# A minibinder at the tryptophan loop of a PIN-family protein

A tryptophan on a surface loop was the landmark of this site on the target, a putative PIN-family toxin component of a toxin-antitoxin system from Pseudomonadota. Nearby lay a nonpolar patch edged by lysine and a cluster of aspartates.

Target sequence: MRVVADTNTIVSALLWQGSPHQLIAAIQDYPIAFYTSRVLLDELADVLPRKKLAKAVQAIGKTPAQLVAEYEGFVNLVTPGSIRRVVRDRDDDAVLACAIAAAADLIVSGDAHLLNLKSFHRIPIVSAGEALARITKASAGT

Starting binder, 76 residues: PELSDEELLRRAAEHEAEFERIFGMPLQATGPEAEQMLAVFELFLAKQAKRRGVPIEEVDREFDRWVAAYRRRARQ

Structure prediction before any mutation:
Amino acid sequence: MRVVADTNTIVSALLWQGSPHQLIAAIQDYPIAFYTSRVLLDELADVLPRKKLAKAVQAIGKTPAQLVAEYEGFVNLVTPGSIRRVVRDRDDDAVLACAIAAAADLIVSGDAHLLNLKSFHRIPIVSAGEALARITKASAGT
Amino acid sequence: PELSDEELLRRAAEHEAEFERIFGMPLQATGPEAEQMLAVFELFLAKQAKRRGVPIEEVDREFDRWVAAYRRRARQ
């Protein structure tokens, strides 16, 4: 299963042990792979140093650069082509473009704007909790 | 203050529901991971507010106020 997650979901996964964290941890037990692009990696590198996250990052005991490098070490990089603009937010376009380039089976987001689309080019858009449920159920059915 | 504590706490129920929808677990404004949960949640709310043209400083102030009201109510 090929997964693309938005930047805020990855930030959540790196900083806190909720559903987004559990989703990344599931790589060890389930046949899932995460995909990203240079644009999304650059966005992650821009967000993690922000003042609002400083306490959370410090509590992990790593720098923002170390967190990005750890994510980069297990994620698969793709180079998106051009897509038609679907939404007004450039960050959302980057996630959708990455999903197309990766031939993703699932897009993971907590953003209501993306979740309300329900799908993009037949790729489901779901929360991290729903993604975990799908992965767990699919494995039980094999 | 522009909103009463009662109005802030009513909006807190909406935030808690949104948090559960996004993360698949209840929001805990206290406890060992509360600061991480709140910082990440505010990041999601700020992205939505930016799309509606709301200044980030206003989002920050409103979020901080409802957290304080919630913690204050919980001590009573």

Every structure and outcome described here was predicted by computer, and none was measured. Each candidate was made by editing the template, the best design up to that point.

## The tryptophan loop and the central helix

The first candidate carried E33M/A39G/E42D. Binder E33 had rested against target W16, while on helix 2, A39 had grazed target K52 and L53 and E42 had formed a salt bridge with K52. Computed binding went down. No reliable pose emerged, though glycine may have loosened the helix, or the shorter aspartate may have reached the lysine poorly.

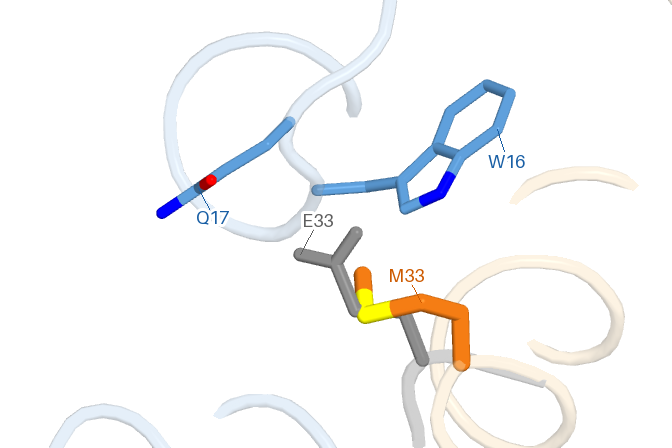
E33M beside target W16 and Q17, with the old side chain gray, the new one orange and the target's residues blue. Here and below, any dashes link polar atoms that lie close in one sampled model; only those that persist from model to model count as bonds in the text.

F23S replaced a helix 1 ring that lay against target W16 and P20, at a position with a backbone hydrogen bond to S19. It underperformed in silico and could not be placed with confidence. Serine was probably too small to cover those nonpolar rings.

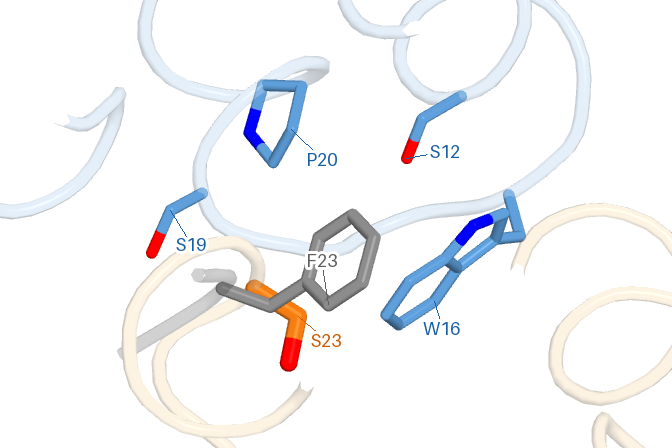
F23S with target S12, W16, S19 and P20.

F19Y/L43G/F44V changed nonpolar residues on two helices: F19 touched target W16, L43 met N8, V11 and V47, and F44 met N8 and G110. Computed binding fell steeply, leaving no trustworthy pose. Stripping bulk from helix 2 was a plausible cause, but the edits were not separated.

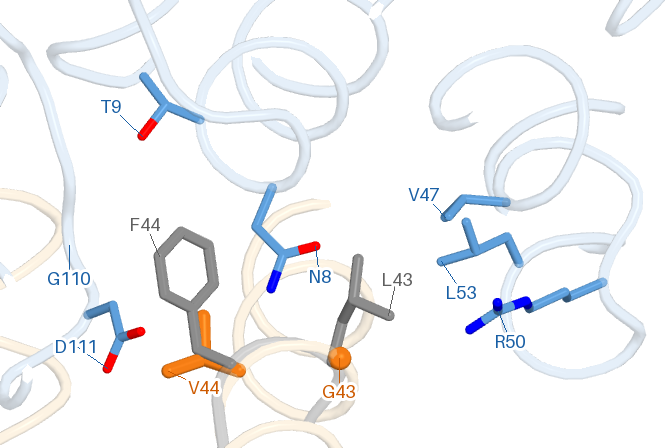
L43G/F44V laid onto the template's pose, near target N8, V47, L53 and G110.

F23Y added a hydroxyl to the ring lying against target W16 and P20. This candidate far outperformed the starting design in silico and became the template. Y23 kept those contacts and a backbone bond to target S19, while reaching S12 and hydrogen bonding to the backbone of G110. The hydroxyl probably let a single side chain link two target loops. Elsewhere, binder E33 gained a bond to the backbone of target Q17, although helix 2 gave up some contacts.

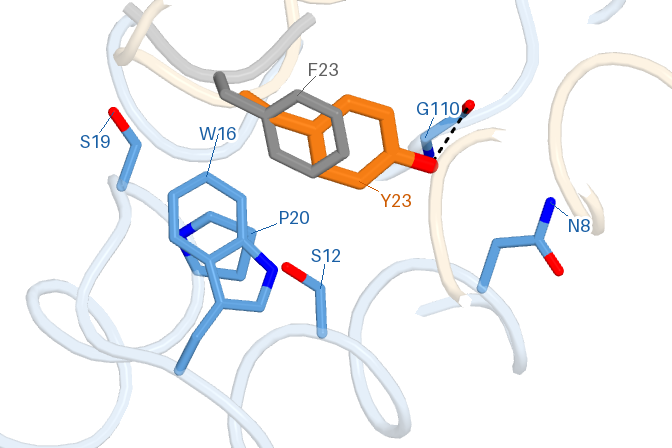
F23Y among target S12, W16, S19, P20 and G110.

## The lysine edge and the binder's first loop

E42S shortened the glutamate that leaned on target K52. Computed binding declined. S42 only brushed K52 and L53, and binder E33 lost its hold on target Q17. New contacts, including a salt bridge from binder D64 to target K52, apparently did not make up for the lost packing.

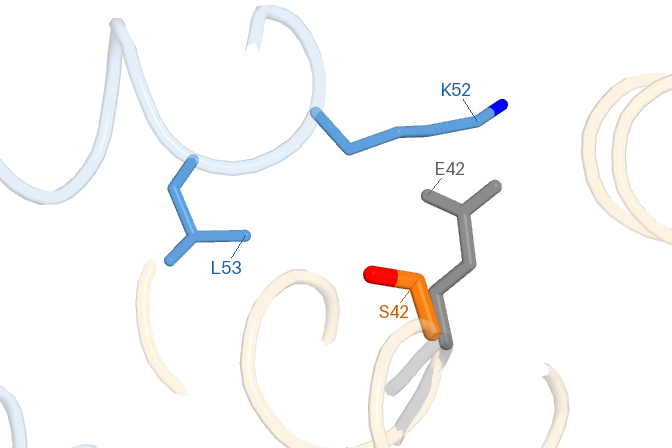
E42S next to target K52 and L53.

At the end of helix 1, I22F enlarged a residue nestled against target G110, A112 and L115. The candidate underperformed badly in silico. Its placement was uncertain, but a space suited to isoleucine may have been too tight for a rigid ring.

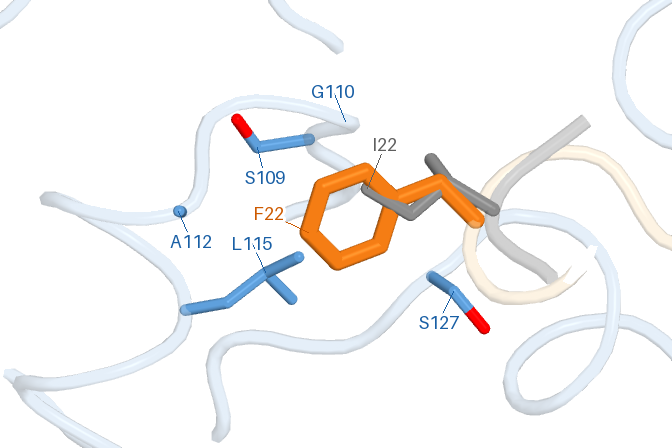
I22F facing target G110, A112 and L115.

G24T added a side chain to the loop just after helix 1, where glycine had skimmed target S19. Computed binding dropped sharply, with no dependable pose. So faint a contact explained little; more likely the turn needed backbone angles that glycine adopts readily and threonine resists.

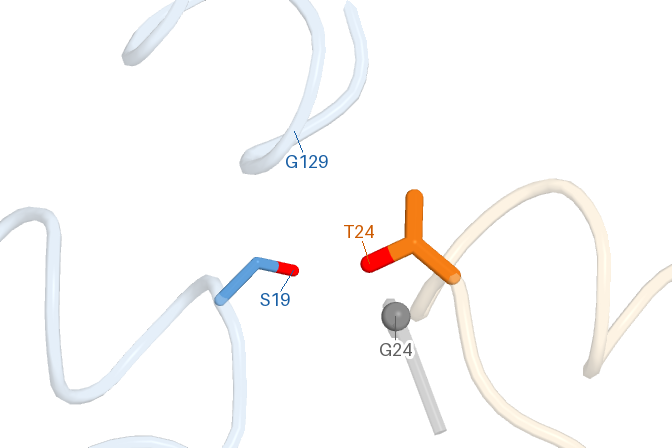
G24T near target S19 and G129.

In R10E/E33Y/M37K, R10 had no lasting target contact, whereas E33 and M37 flanked target W16 and E33 also bonded to the Q17 backbone. The combination underperformed in silico. Y33 and K37 still touched W16, but the Q17 bond vanished, and binder Y23 lost target S19 and P20. This looser fit along the loop may have been responsible, though no single edit could be blamed.

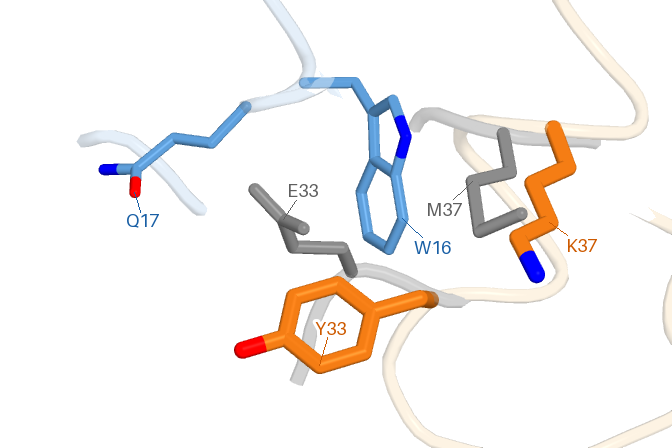
E33Y/M37K around target W16 and Q17.

## The nonpolar patch and the aspartate cluster

E35Y/L43Y/K50R ran along helix 2, where E35 had grazed target K55 and A56, L43 had sat on V11, V47 and L53, and K50 had paired with D91. Computed binding went far down, and the complex was poorly defined. Tyrosine crowding the nonpolar patch was one possible cause.

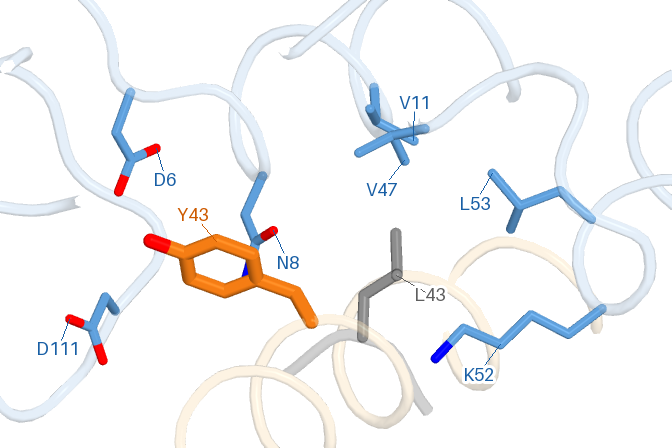
L43Y laid onto the template's pose, with target N8, V11, V47 and L53.

L43R changed only the leucine seated on target V11, V47 and L53. It underperformed by a wide margin in silico and yielded no reliable pose. Burying a charge among aliphatic side chains is costly, and together with the glycine and tyrosine candidates, this suggested a need for a medium-sized nonpolar residue.

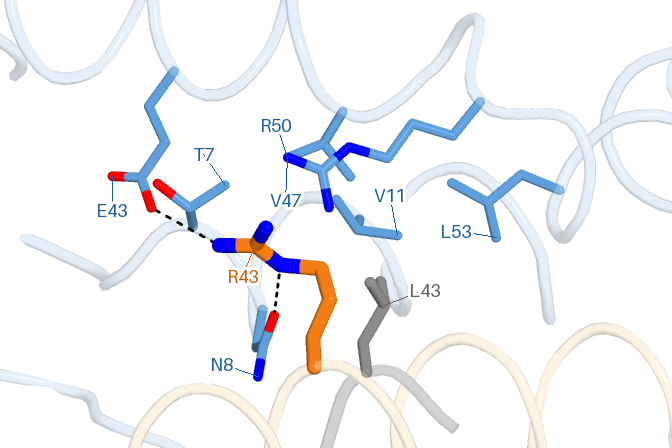
L43R with target V11, V47, R50 and L53.

Y23A/K47Y/R51S removed the ring spanning target W16 and G110, along with two positive charges: K47 had paired with target D89 and D92, and R51 with those and D111. A large fall in computed binding followed. The pose was unresolved, and the missing ring, the missing salt bridges or both could have accounted for the fall.

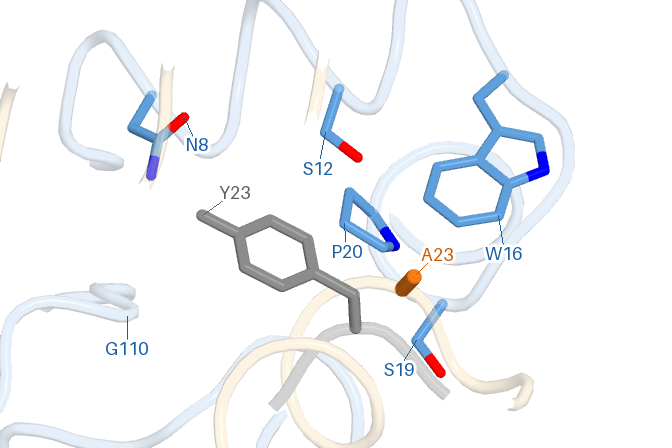
Y23A among target S12, W16, P20 and G110.

The next candidate was I22L/F44M/K47E. I22 had fitted against target G110, A112 and L115, F44 had lightly touched N8, G110 and A112, and K47 had engaged the aspartates. It greatly underperformed the template in silico, with no credible placement. Glutamate would be expected to repel the acidic cluster, although the two nonpolar swaps may also have mattered.

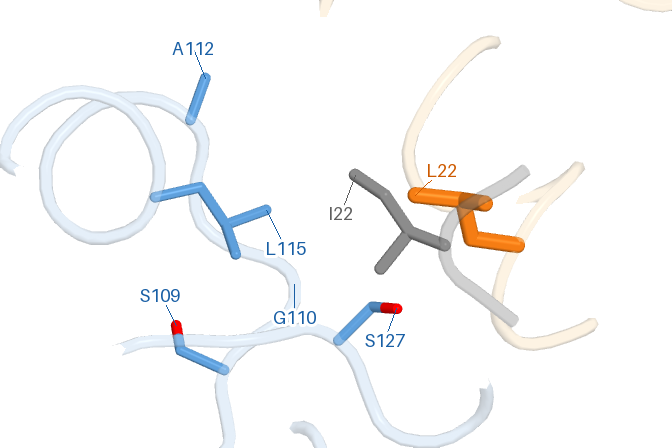
I22L beside target G110, A112 and L115.

## The rim of the interface

E33R reversed the charge of the loop residue that touched target W16 and Q17 and bonded to the latter's backbone. Computed binding plunged. R33 scarcely reached either residue, and binder Q36 lost contact with W16. A carboxylate can accept a hydrogen bond from a backbone NH, which the arginine side chain cannot, and this probably contributed.

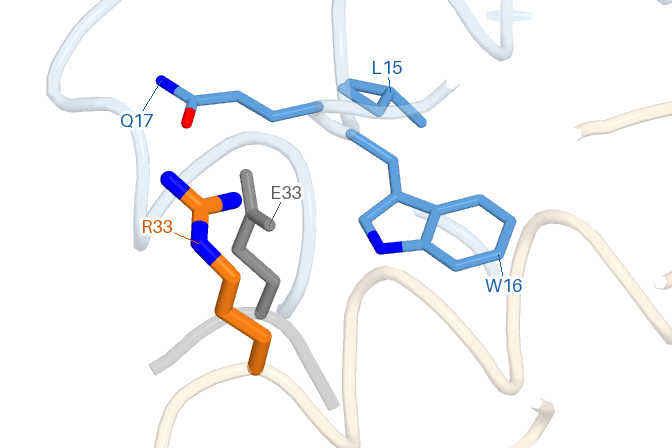
E33R by target L15, W16 and Q17.

E42Y put an aromatic ring in place of the glutamate resting on target K52. Computed binding was essentially unchanged, and the template was kept. Y42 lay against both K52 and L53, while binder E33 traded its bond to target Q17 for one to W16. A negative charge thus seemed dispensable at position 42.

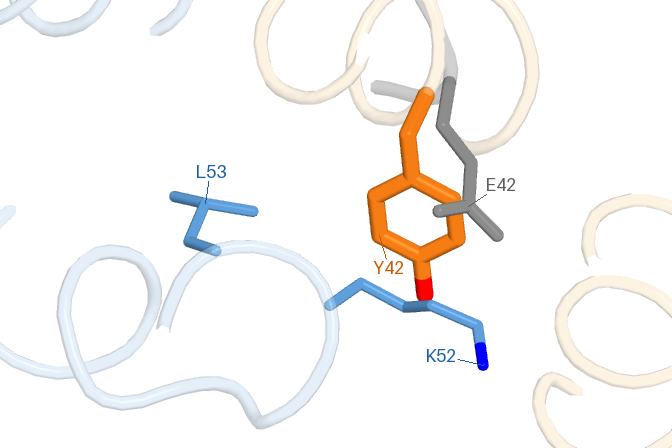
E42Y alongside target K52 and L53.

## The side chains around the tryptophan

Y23F/M25R/M37A altered binder residues that all touched target W16, with Y23 also bonded to G110. The candidate underperformed in silico. All still met the tryptophan, and R25 bonded to the target Q17 backbone as binder E33 let go of it, but F23 no longer reached target S12 or G110. Given the earlier F23Y result, the missing hydroxyl was a likely contributor.

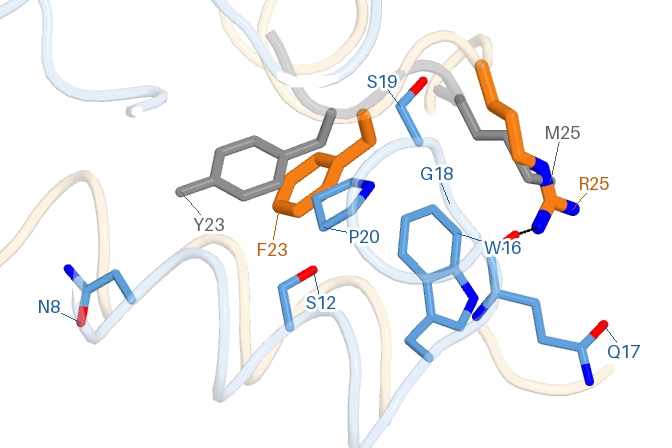
Y23F/M25R with target S12, W16, Q17, S19 and P20.

H15F/M25A/E42S changed a histidine with no steady target partner, a methionine on target W16 and the glutamate on target K52. Computed binding went up, and all three edits joined Y23 in the template. F15 stayed clear of the target, A25 still touched W16, and S42 made only glancing contact. Binder A39 now met target L53, and binder Q48 bonded to target D111. Since E42S alone had been unfavorable, the benefit probably involved H15F or M25A, but the contacts did not settle which.

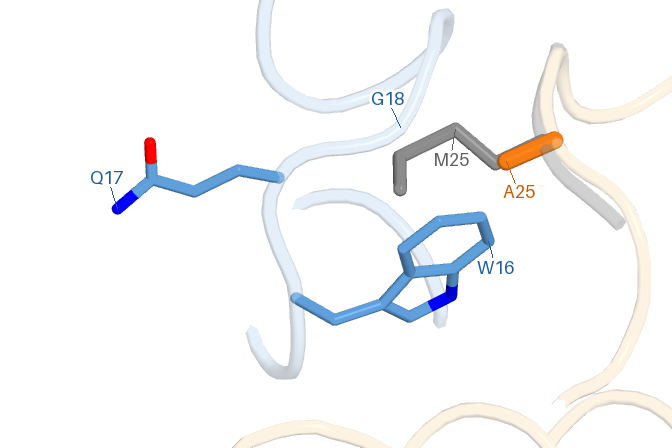
M25A near target W16, Q17 and G18.

M37K, this time alone, replaced the methionine lying against target W16. It outperformed the template in silico and was carried forward. K37 kept the same contact, so the contacts offered no clear explanation. Lysine can lay its carbon chain along an indole and offer it a cation, which may have helped. Its earlier showing in R10E/E33Y/M37K perhaps reflected the accompanying edits or the different template.

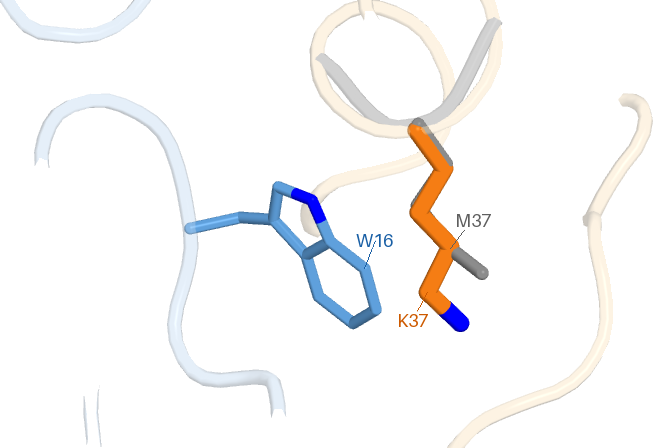
M37K against target W16.

A25I enlarged the loop alanine touching target W16. Computed binding went down steeply. I25 still met W16, but binder Y23 lost both that ring and its backbone bond to target S19, and binder E33 lost its bond to Q17. Since flexible methionine had been accommodated here, branching close to the backbone was the likelier problem than size alone.

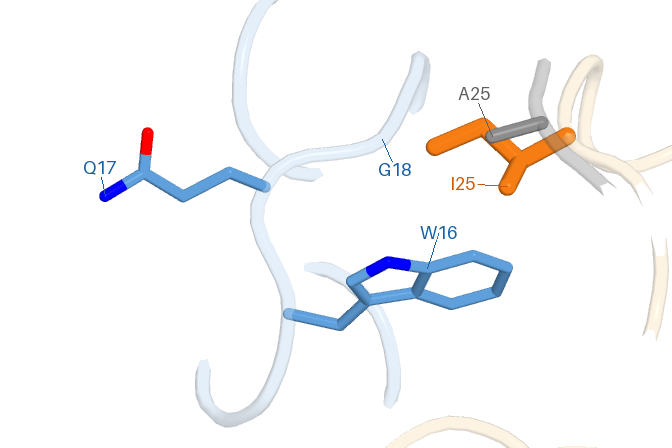
A25I beside target W16, Q17 and G18.

E18K/Y23F/Q36Y changed a glutamate that skimmed target A112, the tyrosine bonded to G110, and a glutamine tucked among target L15, W16, A56 and I60. The candidate underperformed heavily in silico and gave no firm pose. Crowding at position 36 may have compounded the loss of the hydroxyl, though E18K could not be excluded.

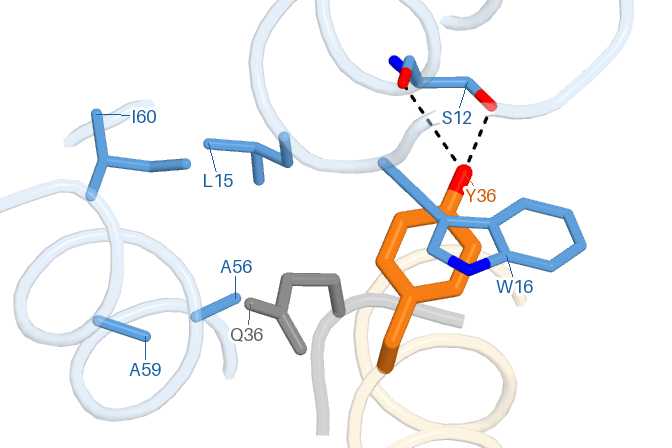
Q36Y among target L15, W16, A56 and I60.

## The whole interface

The best design carried H15F/F23Y/M25A/M37K/E42S. It far outperformed the starting binder in silico, and its interface was predicted with confidence.

Final sequence: PELSDEELLRRAAEFEAEFERIYGAPLQATGPEAEQKLAVFSLFLAKQAKRRGVPIEEVDREFDRWVAAYRRRARQ

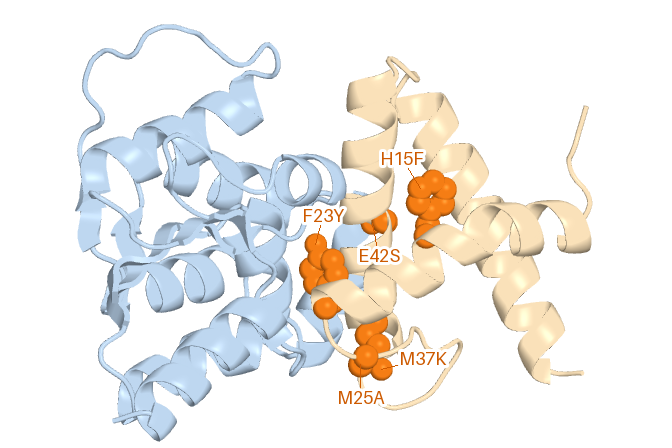
The final complex, with the target pale blue, the binder pale orange and the side chains that differ from the start as orange spheres.

The predictions favored a binder that surrounded target W16 while holding the neighboring backbone. Tyrosine at binder position 23 was the clearest preference, with its ring on target W16 and P20 and its hydroxyl toward G110. Binder E33 bonded to target Q17, lysine was preferred to methionine at 37, and binder F19, Q36 and a small A25 completed the enclosure, with glycine at 24 in the turn.

Beyond the tryptophan, the predictions favored medium-sized aliphatic residues: binder I22 against target A112 and L115, and binder L43 against target V11, V47 and L53. Positive side chains at binder 47, 50 and 51 matched the target's aspartates, although they were edited only in combinations. The single edits to avoid were a small polar residue at 23, an aromatic ring at 22, beta-branching at 24 or 25, and arginine at 33 or 43.